# Variants of a minibinder against Spiroplasma RimP

The starting design is a 92-residue minibinder that lays its first strand along a strand of its target, the ribosome maturation factor RimP from Spiroplasma. All structures and binding effects described here are computed, not measured.

Target sequence: MAEFTKQQAQLKTALENYLLKQNLTLFAINYLQDFGTNVVQILIEDQTTVLDLDRLTIISEEINHLVDELHLFVEEYLLEVSTPGAERPLRNWGEVQQQVKRYVYFEFIEKVNNLTAVSGELTAVDEKQTITVTYFVKGARKTLQTTYQNIKLARCAVKF

Starting binder sequence: GLKDYGIFIRAKSPGEQIANIPAPPGGDFKDVVKEKPLQDAVNSVDDPDAKAEIERLAEKLAESTDFEEAVRTAKQIAALLLKNGNPEKLSQ

Computed backbone of the complex, before any changes:
Amino acid sequence: MAEFTKQQAQLKTALENYLLKQNLTLFAINYLQDFGTNVVQILIEDQTTVLDLDRLTIISEEINHLVDELHLFVEEYLLEVSTPGAERPLRNWGEVQQQVKRYVYFEFIEKVNNLTAVSGELTAVDEKQTITVTYFVKGARKTLQTTYQNIKLARCAVKF
Amino acid sequence: GLKDYGIFIRAKSPGEQIANIPAPPGGDFKDVVKEKPLQDAVNSVDDPDAKAEIERLAEKLAESTDFEEAVRTAKQIAALLLKNGNPEKLSQ
Repeated sequence: MAEFTKQQAQLKTALENYLLKQNLTLFAINYLQDFGTNVVQILIEDQTTVLDLDRLTIISEEINHLVDELHLFVEEYLLEVSTPGAERPLRNWGEVQQQVKRYVYFEFIEKVNNLTAVSGELTAVDEKQTITVTYFVKGARKTLQTTYQNIKLARCAVKF
Repeated sequence: GLKDYGIFIRAKSPGEQIANIPAPPGGDFKDVVKEKPLQDAVNSVDDPDAKAEIERLAEKLAESTDFEEAVRTAKQIAALLLKNGNPEKLSQ
């Protein structure tokens, strides 16, 4: 029914307006199921500062009110207000180092293996800030190597 | 690590909030499980098996050092509270 789609658009607009006033970005709104329960997941991102508990609590409370006003569900649900956990930004070398053997997404300043970006497993790093990523192209396993200086954007990623 | 990320999980009925589980940036999950609103929600559960499982998960959450594991555990707690909590007791 188009009514739920309209309510989703209204929620997105309300969240974007509120978060802009708070110097925050709406990263995503996801409608999921976890543990057999409907979840509205609202991912927010702070580009400039780390959110503290008091500020995040206030933001979470206002978002809860905004969701309630729209009456999206007639049934029980979970409301998740969070920073991006599965695709969280990796903001420095130390955070990248912590992701060895995990799935990552990197965008490059200069192409590597004729790619501007890669999603793959971060298989190795070294003390010279060399990065080794293993990825797949049409089922074929590939490896690339670059340096952290060549990384424009880094984040955690989920393998599909 | 944990100080850079936060999550609030609310268990909602229409017109009611059954539980709020904050996992704040820079926070300690040991402190989260001690907060009165969560304790009151757990105490509202009548089914002793559900209550014991929620208490086990709360202890697991308090000891967690991995953010993704903590988020999963908090969602499990919230889902169980949603199914088994008593919002009328929470208004006390």

Binder Gly6, Phe8, Arg10 and Lys12 pair through backbone hydrogen bonds with target Thr83, Val81, Leu79 and Tyr77, respectively. Side chains from this strand reach a target helix carrying Leu56, Ser60, Asn64 and Asp68. Alongside, binder helix 4 rests against target Phe35, Glu76, Leu78 and Glu80.

Every mutation is in the binder. Each variant is built on, and compared with, the best design so far, called the incumbent.

## The paired strand and its neighboring helix

Variant 1 changes serine 13 to arginine, which is predicted to make the binder more potent than the starting design. Both side chains only graze target Glu76, while binder Asp4 gains a backbone hydrogen bond to target Thr83. Longer-range attraction between arginine and the glutamate may contribute, though no salt bridge appears. Arg13 is carried forward.

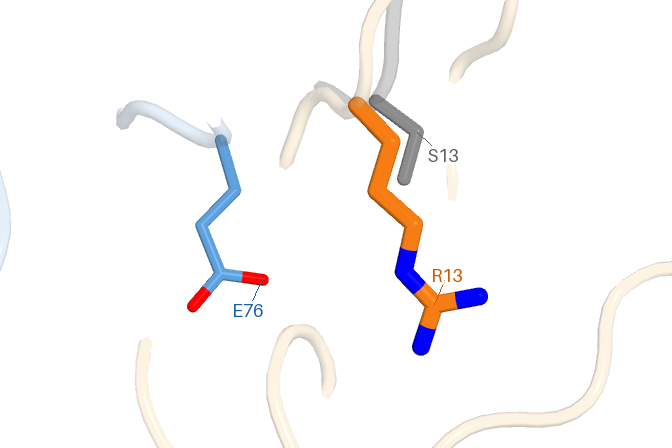
Serine 13 to arginine beside target Glu76, with the old side chain gray, the new one orange and the target residue blue. Each close-up shows one of several predicted models, with close polar atoms joined by dashes; the text follows the consensus of the predictions, so the two can differ.

Variant 2 changes tyrosine 5 to arginine and leucine 82 to phenylalanine, after which the modelled binder holds the target far more loosely than the incumbent does. Tyr5 lies against target Gly85; arginine keeps that contact and adds a hydrogen bond to the target's Thr83 backbone. On helix 4, Phe82 extends leucine's packing against target Glu76 and Tyr77 to Thr37 and Leu78. Binder Asp4 and Pro14 lose contacts, but the interface does not clearly explain so large a drop. Neither mutation is kept.

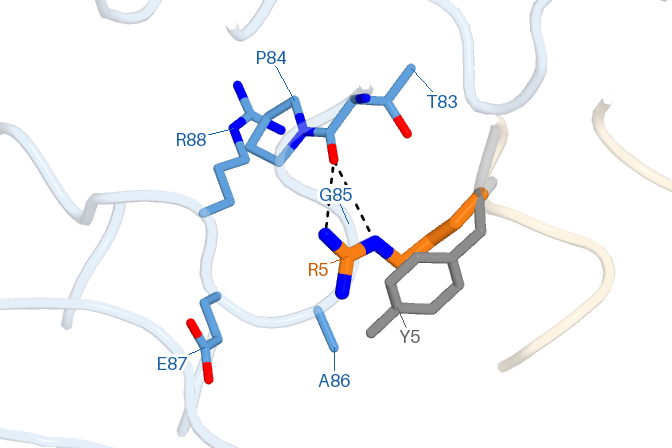
Tyrosine 5 to arginine, with the target segment from Thr83 to Arg88.

Variant 3 changes isoleucine 7 to threonine and arginine 72 to isoleucine, and the computed complex is more stable. Ile7 rests on target Glu80 and Ser82, whereas threonine hydrogen bonds to target Ser82 and the Val81 backbone. A small hydroxyl-bearing residue plausibly suits this polar spot. Binder position 72 contacts target Phe35 before and after, and either mutation could account for the gain. Both enter the incumbent.

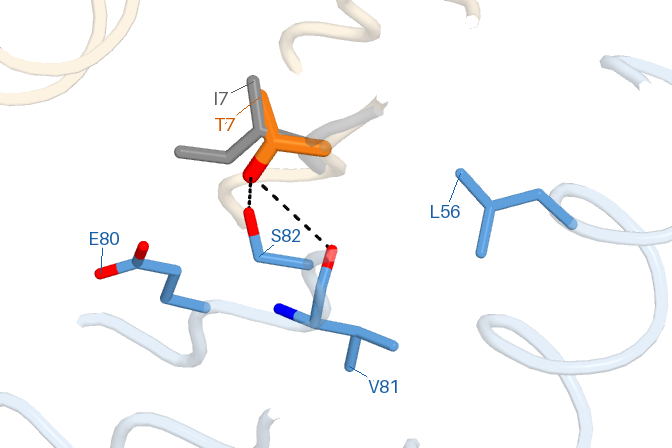
Isoleucine 7 to threonine, with target Leu56, Glu80, Val81 and Ser82.

Variant 4 changes valine 71 to lysine and lysine 75 to tyrosine, which is expected to render the binder more potent than the incumbent. Val71 scarcely reaches target Glu80, but the longer, positive lysine forms a salt bridge with it. Position 75 gives up salt bridges to target Asp34 and Glu80 and an unfavorable proximity to target Arg91. Tyrosine instead hydrogen bonds to that Glu80 and adds packing against target Val39. The glutamate thus retains a charged partner while gaining a polar one, which may help. Both mutations are kept.

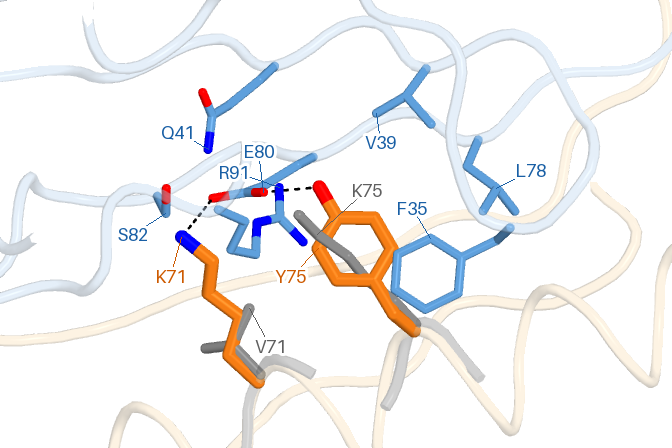
Lysine 75 to tyrosine and valine 71 to lysine, with target Phe35, Val39, Leu78, Glu80 and Arg91.

## The middle of the paired strand

Variant 5 changes arginine 10 to leucine and alanine 11 to tyrosine, and the binder's predicted grip is far looser than the incumbent's. Arg10 hydrogen bonds to the side chain and backbone of target Ser60, lies against Asn64 and pairs with Leu79. Leucine loses all of this, including the backbone pairing. Tyr11, like alanine, only brushes target Tyr77 and Leu78, so its bulk appears to offer nothing in return. The incumbent stands.

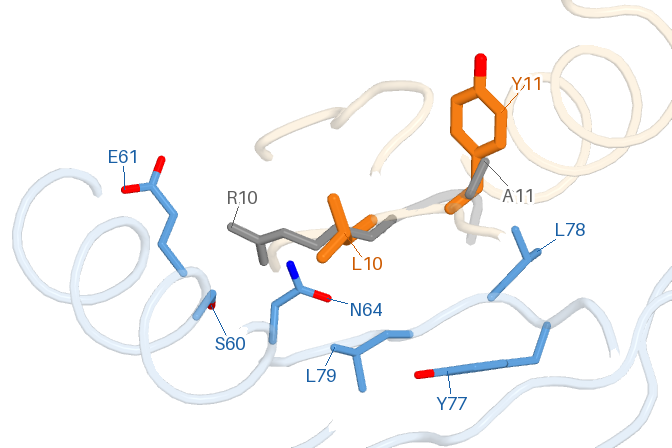
Arginine 10 to leucine and alanine 11 to tyrosine, with target Ser60, Asn64 and Tyr77 through Leu79.

Variant 6 changes arginine 10 to glutamate, leaving the modelled complex far less stable. Backbone pairing with target Leu79 and packing against Asn64 survive, but the hydrogen bonds to target Ser60 vanish, as does the bond from binder Gln17 to target Asn64. This lone mutation suggests that pairing is not enough. Arginine has the reach and the donor groups to engage a backbone carbonyl on the target helix, and glutamate lacks them. Arg10 stays.

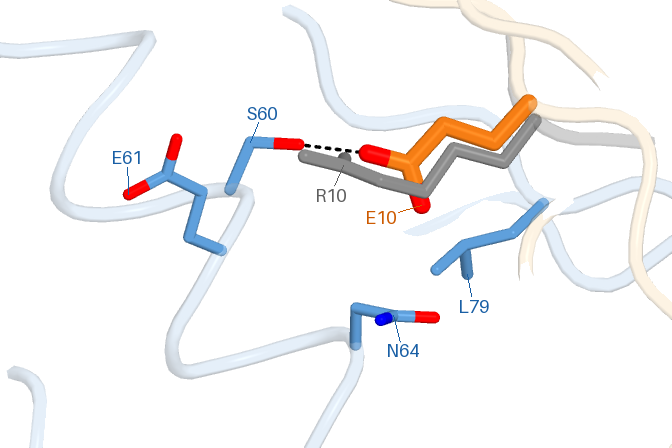
Arginine 10 to glutamate, with target Ser60, Glu61, Asn64 and Leu79.

## The target's sheet face and adjoining loops

Variant 7 changes tyrosine 5 to glutamate, lysine 71 to arginine and leucine 82 to lysine, which lowers predicted potency relative to the incumbent. Glu5 keeps tyrosine's contact with target Gly85 and hydrogen bonds to the target's Ala86 backbone. Arg71 preserves the salt bridge to target Glu80, and Lys82 adds target Thr37 to leucine's contacts. These interactions leave the loss unexplained, and the variant is set aside.

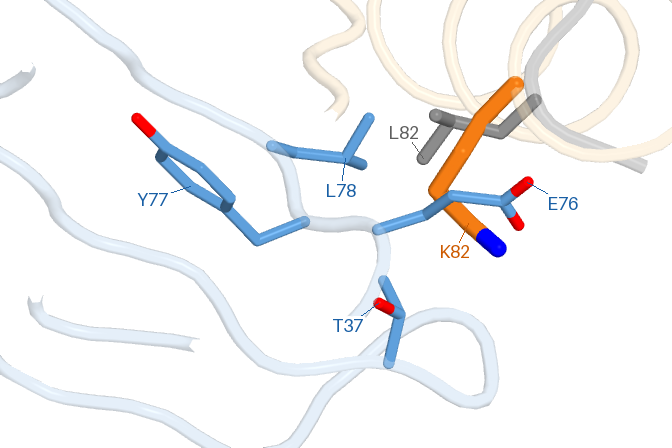
Leucine 82 to lysine, with target Thr37, Glu76, Tyr77 and Leu78.

Variant 8 changes glycine 27 and alanine 79 to tyrosines, after which the binder is expected to hold on about as tightly as the incumbent. Loop position 27 has no lasting target contact in either form. Tyr79 settles against target Phe35, which alanine hardly reaches, while binder Tyr75 loses its contact with that ring. One aromatic contact may simply replace another. The incumbent is unchanged.

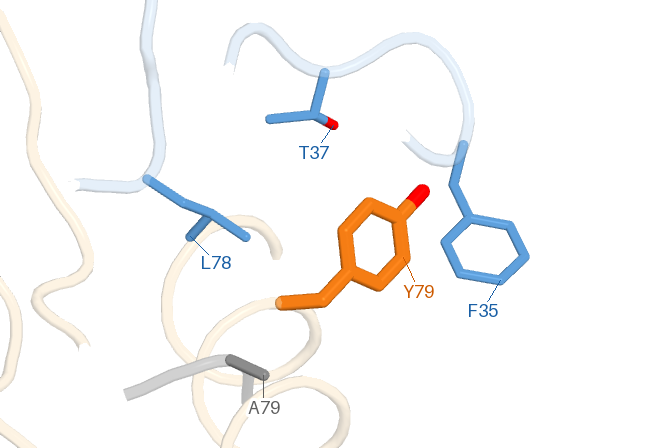
Alanine 79 to tyrosine, with target Phe35, Thr37 and Leu78.

Variant 9 changes isoleucine 9 to tyrosine, and the computed complex becomes far less stable. Either residue at this strand position touches target Glu80. With tyrosine present, however, binder Lys71 stops packing against that glutamate, and binder Tyr75 loses both its hydrogen bond to it and its contact with target Val39. The larger ring probably crowds the place where strand and helix converge on the target. Ile9 is retained.

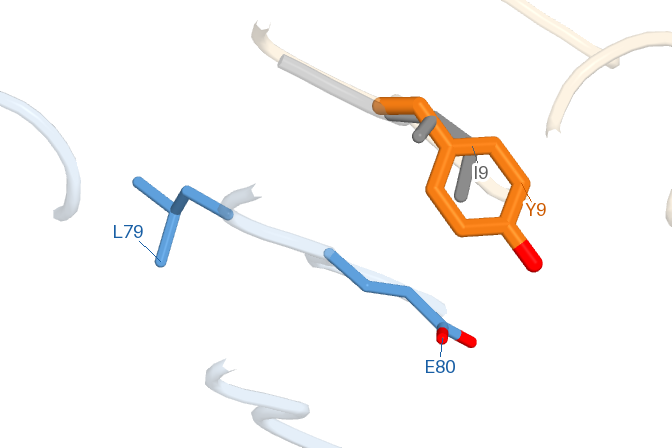
Isoleucine 9 to tyrosine, with target Leu79 and Glu80.

Variant 10 changes proline 24 to leucine, tyrosine 75 to lysine and leucine 82 to valine, which is predicted to give a more potent binder than the incumbent. Loop position 24 makes no persistent target contact either way. Lys75 trades tyrosine's broader packing and hydrogen bond for renewed salt bridges to target Asp34 and Glu80, despite nearby target Arg91. Val82 keeps only target Glu76 among leucine's contacts. Binder Ile72 regains target Phe35, while binder Lys71 stops packing against target Glu80 and sits near target Arg88. The gain cannot be assigned to one mutation, so lysine is not established as preferable to tyrosine at 75. All three are carried forward.

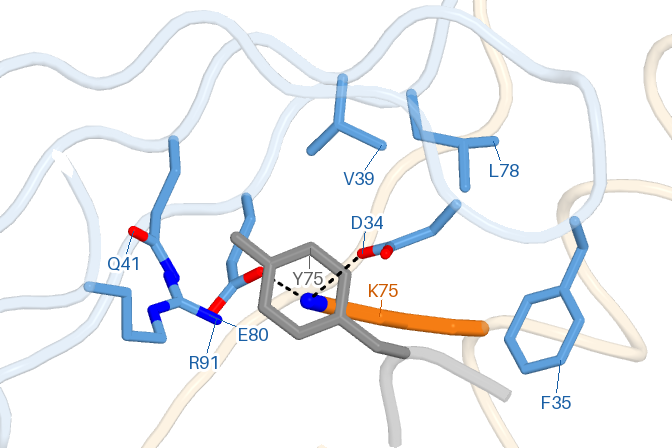
Tyrosine 75 to lysine, with target Asp34, Phe35, Val39, Leu78, Glu80 and Arg91.

## The strand and its flanking loops

Variant 11 changes glycine 15 to tyrosine, and the modelled binder holds on more loosely than the incumbent. Glycine, in the loop after the paired strand, just skims target Asp68, whereas tyrosine leans on target His71. The added contact does not explain the loss; perhaps the loop needs backbone angles that glycine adopts more easily. Gly15 stays.

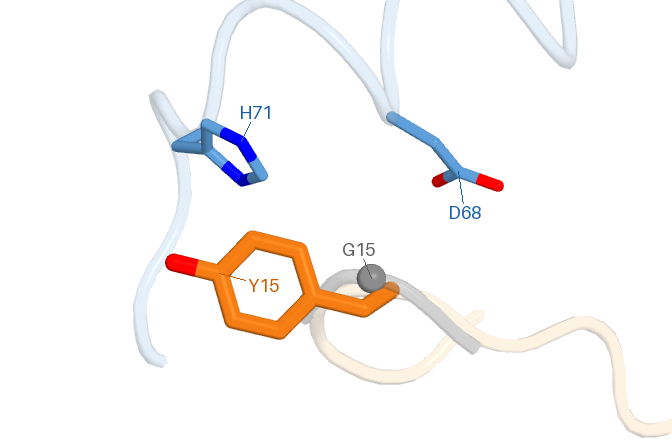
Glycine 15 to tyrosine, with target Asp68 and His71.

Variant 12 changes threonine 7 to glutamine and phenylalanine 8 to tyrosine, following which the predicted complex is less stable. Gln7 still touches target Ser82 but loses threonine's hydrogen bond to the target's Val81 backbone. Tyr8 keeps the ring's packing against target Leu56, Thr57 and Ser60, adds Leu53 and hydrogen bonds to Thr57. The cost could lie in the lost bond or in placing a hydroxyl beside nonpolar leucines. Neither mutation is adopted.

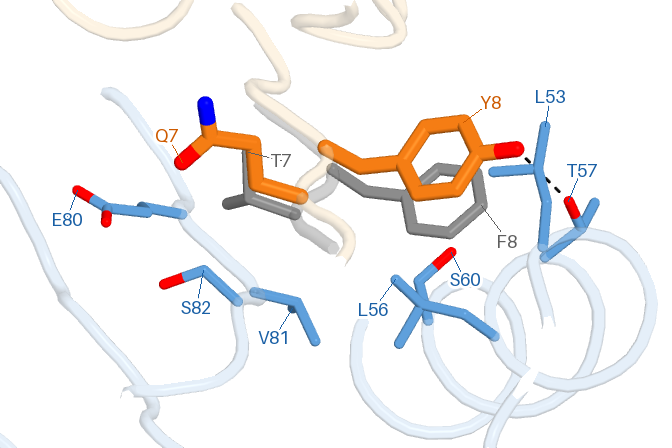
Phenylalanine 8 to tyrosine and threonine 7 to glutamine, with the old binder overlaid on the new pose and target Leu53, Leu56, Thr57, Val81 and Ser82 drawn.

Variant 13 changes lysine 3 to serine, arginine 10 to isoleucine and glycine 15 to arginine, which is expected to leave the binder far less potent than the incumbent. Ser3 makes glancing contact with target Val50, where lysine has no steady partner, and Arg15 gains a hydrogen bond to target His71. Ile10 retains the backbone pairing but loses every contact with target Ser60. That loss echoes the other replacements of Arg10, although removing Gly15 may also contribute. The incumbent remains.

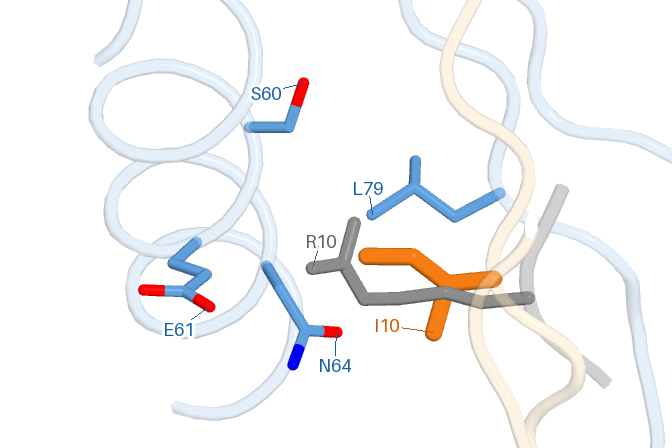
Arginine 10 to isoleucine, with target Ser60, Glu61, Asn64 and Leu79.

Variant 14 changes tyrosine 5 to phenylalanine and arginine 13 to leucine, after which the computed hold is looser than the incumbent's. Both old side chains touch the target only lightly. Phe5 now nestles against target Pro84, Ala86 and Val158, and Leu13 against target Glu76. Losing positive charge near that glutamate may outweigh the extra packing, consistent with variant 1, but the two effects are not separated. Both mutations are dropped.

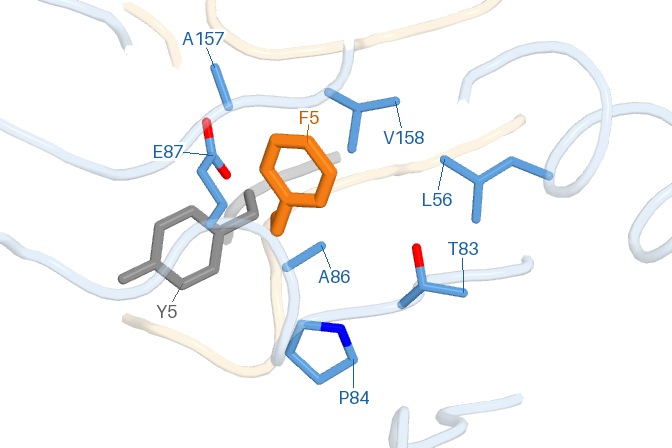
Tyrosine 5 to phenylalanine, with the old binder superimposed on the new pose and target Thr83, Pro84, Ala86 and Val158 drawn.

Variant 15 changes glycine 6 to phenylalanine and threonine 7 to isoleucine, and the modelled complex is less stable. Phe6 preserves glycine's backbone bonds to target Thr83 and adds packing that includes target Ile44, Leu56 and Val81. Ile7 regains target Glu80 but gives up the hydrogen bond to target Val81. Binder Gln17 and Ile72 also lose their contacts, suggesting that the new packing comes at a cost elsewhere. The variant is not kept.

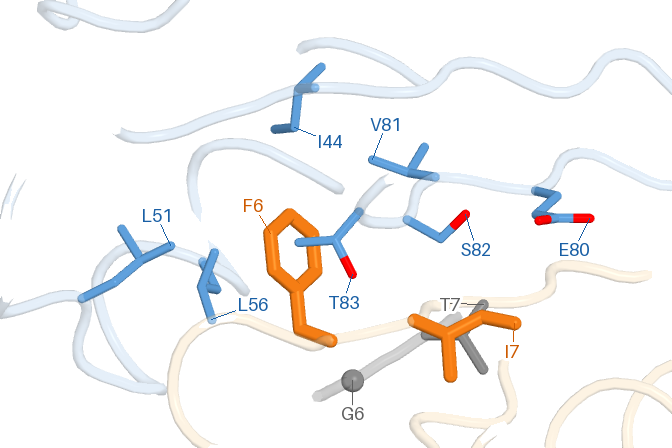
Glycine 6 to phenylalanine and threonine 7 to isoleucine, with target Ile44, Leu56 and Glu80 through Thr83.

## The second strand and helix 4

Variant 16 changes glutamate 16 to histidine and lysine 71 to valine, which is predicted to render the binder far less potent than the incumbent. Glu16, on the second strand, lies at the fringe of target Asp68, and Lys71 is near the like-charged target Arg88. Neither replacement keeps a steady contact. The binder shifts on the target, and its Gly6, Thr7 and Arg10 lose hydrogen bonds. One or both charged residues may therefore help position the binder despite making little direct contact. Both are retained.

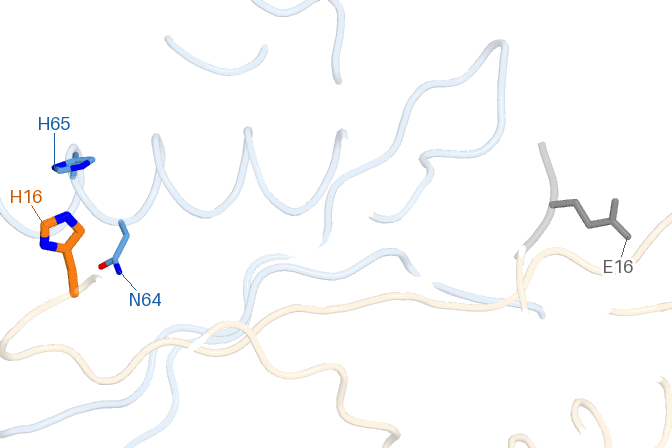
Glutamate 16 to histidine, with the old binder overlaid on the new pose and target Asn64 and His65 drawn.

Variant 17 changes alanine 78 to tyrosine and alanine 79 to phenylalanine, after which the binder is expected to hold on far more loosely than the incumbent. Tyr78 contacts target Leu78, as alanine does, while Phe79 turns marginal contacts with target Phe35 and Thr37 into packing. Across the interface, binder Lys12 and Gln17 lose contacts with target Asn64. Since tyrosine at 79 appears tolerated in variant 8, bulk at 78, or at both positions together, is the likelier problem. The alanines stay.

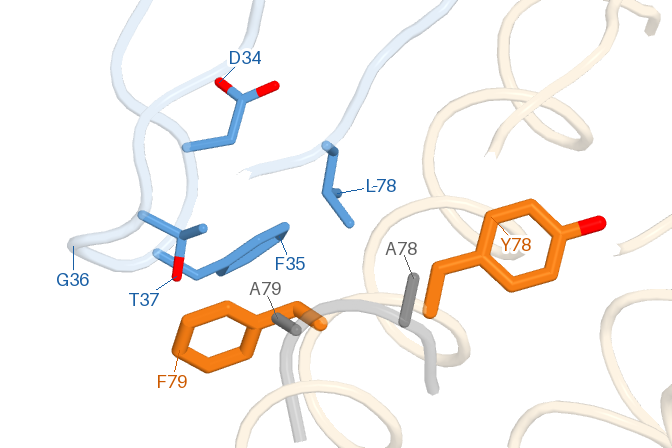
Alanine 79 to phenylalanine and alanine 78 to tyrosine, with target Asp34 through Thr37 and Leu78.

## The whole interface

The best design of the series is variant 10, which has a confidently predicted interface and ranks far above the start in computed binding. It differs from the starting binder by Thr7, Arg13, Leu24, Lys71, Ile72 and Val82.

Final binder sequence: GLKDYGTFIRAKRPGEQIANIPALPGGDFKDVVKEKPLQDAVNSVDDPDAKAEIERLAEKLAESTDFEEAKITAKQIAALLVKNGNPEKLSQ

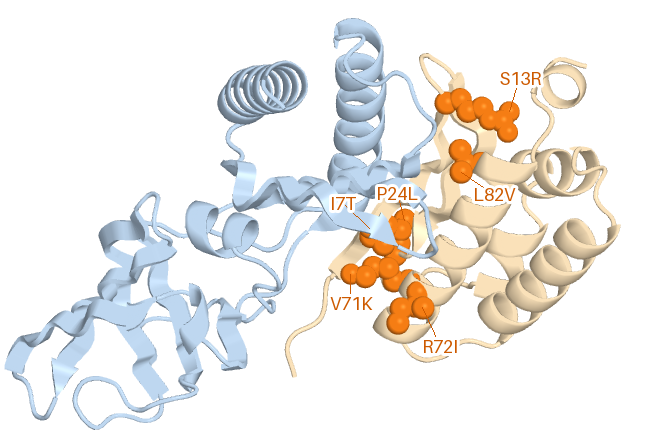
The final complex, with the target pale blue, the binder pale orange and the side chains that differ from the start shown as orange spheres.

The predictions favor a binder strand paired with the target from Tyr77 to Thr83, with side chains that also engage the adjacent target helix. Binder Phe8 supplies an aromatic ring against target Leu56 and Thr57, and binder Lys12 a positive charge for target Asp68. Between them, the clearest preference is for arginine at 10, a long hydrogen bond donor that reaches target Ser60. Along the same binder segment, single mutations support isoleucine over tyrosine at 9, arginine over serine at 13 and glycine over tyrosine at 15. Support for a small, polar threonine at 7 comes only from combined mutations.

On binder helix 4, the favored designs offer target Glu80 a lysine from position 71 or 75, cover target Phe35 and keep alanine at 78 against target Leu78. The best also has a compact valine at 82, with binder Lys83 hydrogen bonding to the target from Phe35 to Thr37.

The predictions argue against replacing binder Arg10, placing large rings at 9 or 15 or at 78 and 79 together, and removing the charges at 16 and 71 together. Added packing alone is a poor guide on this target, since several variants gain it and still lose predicted binding.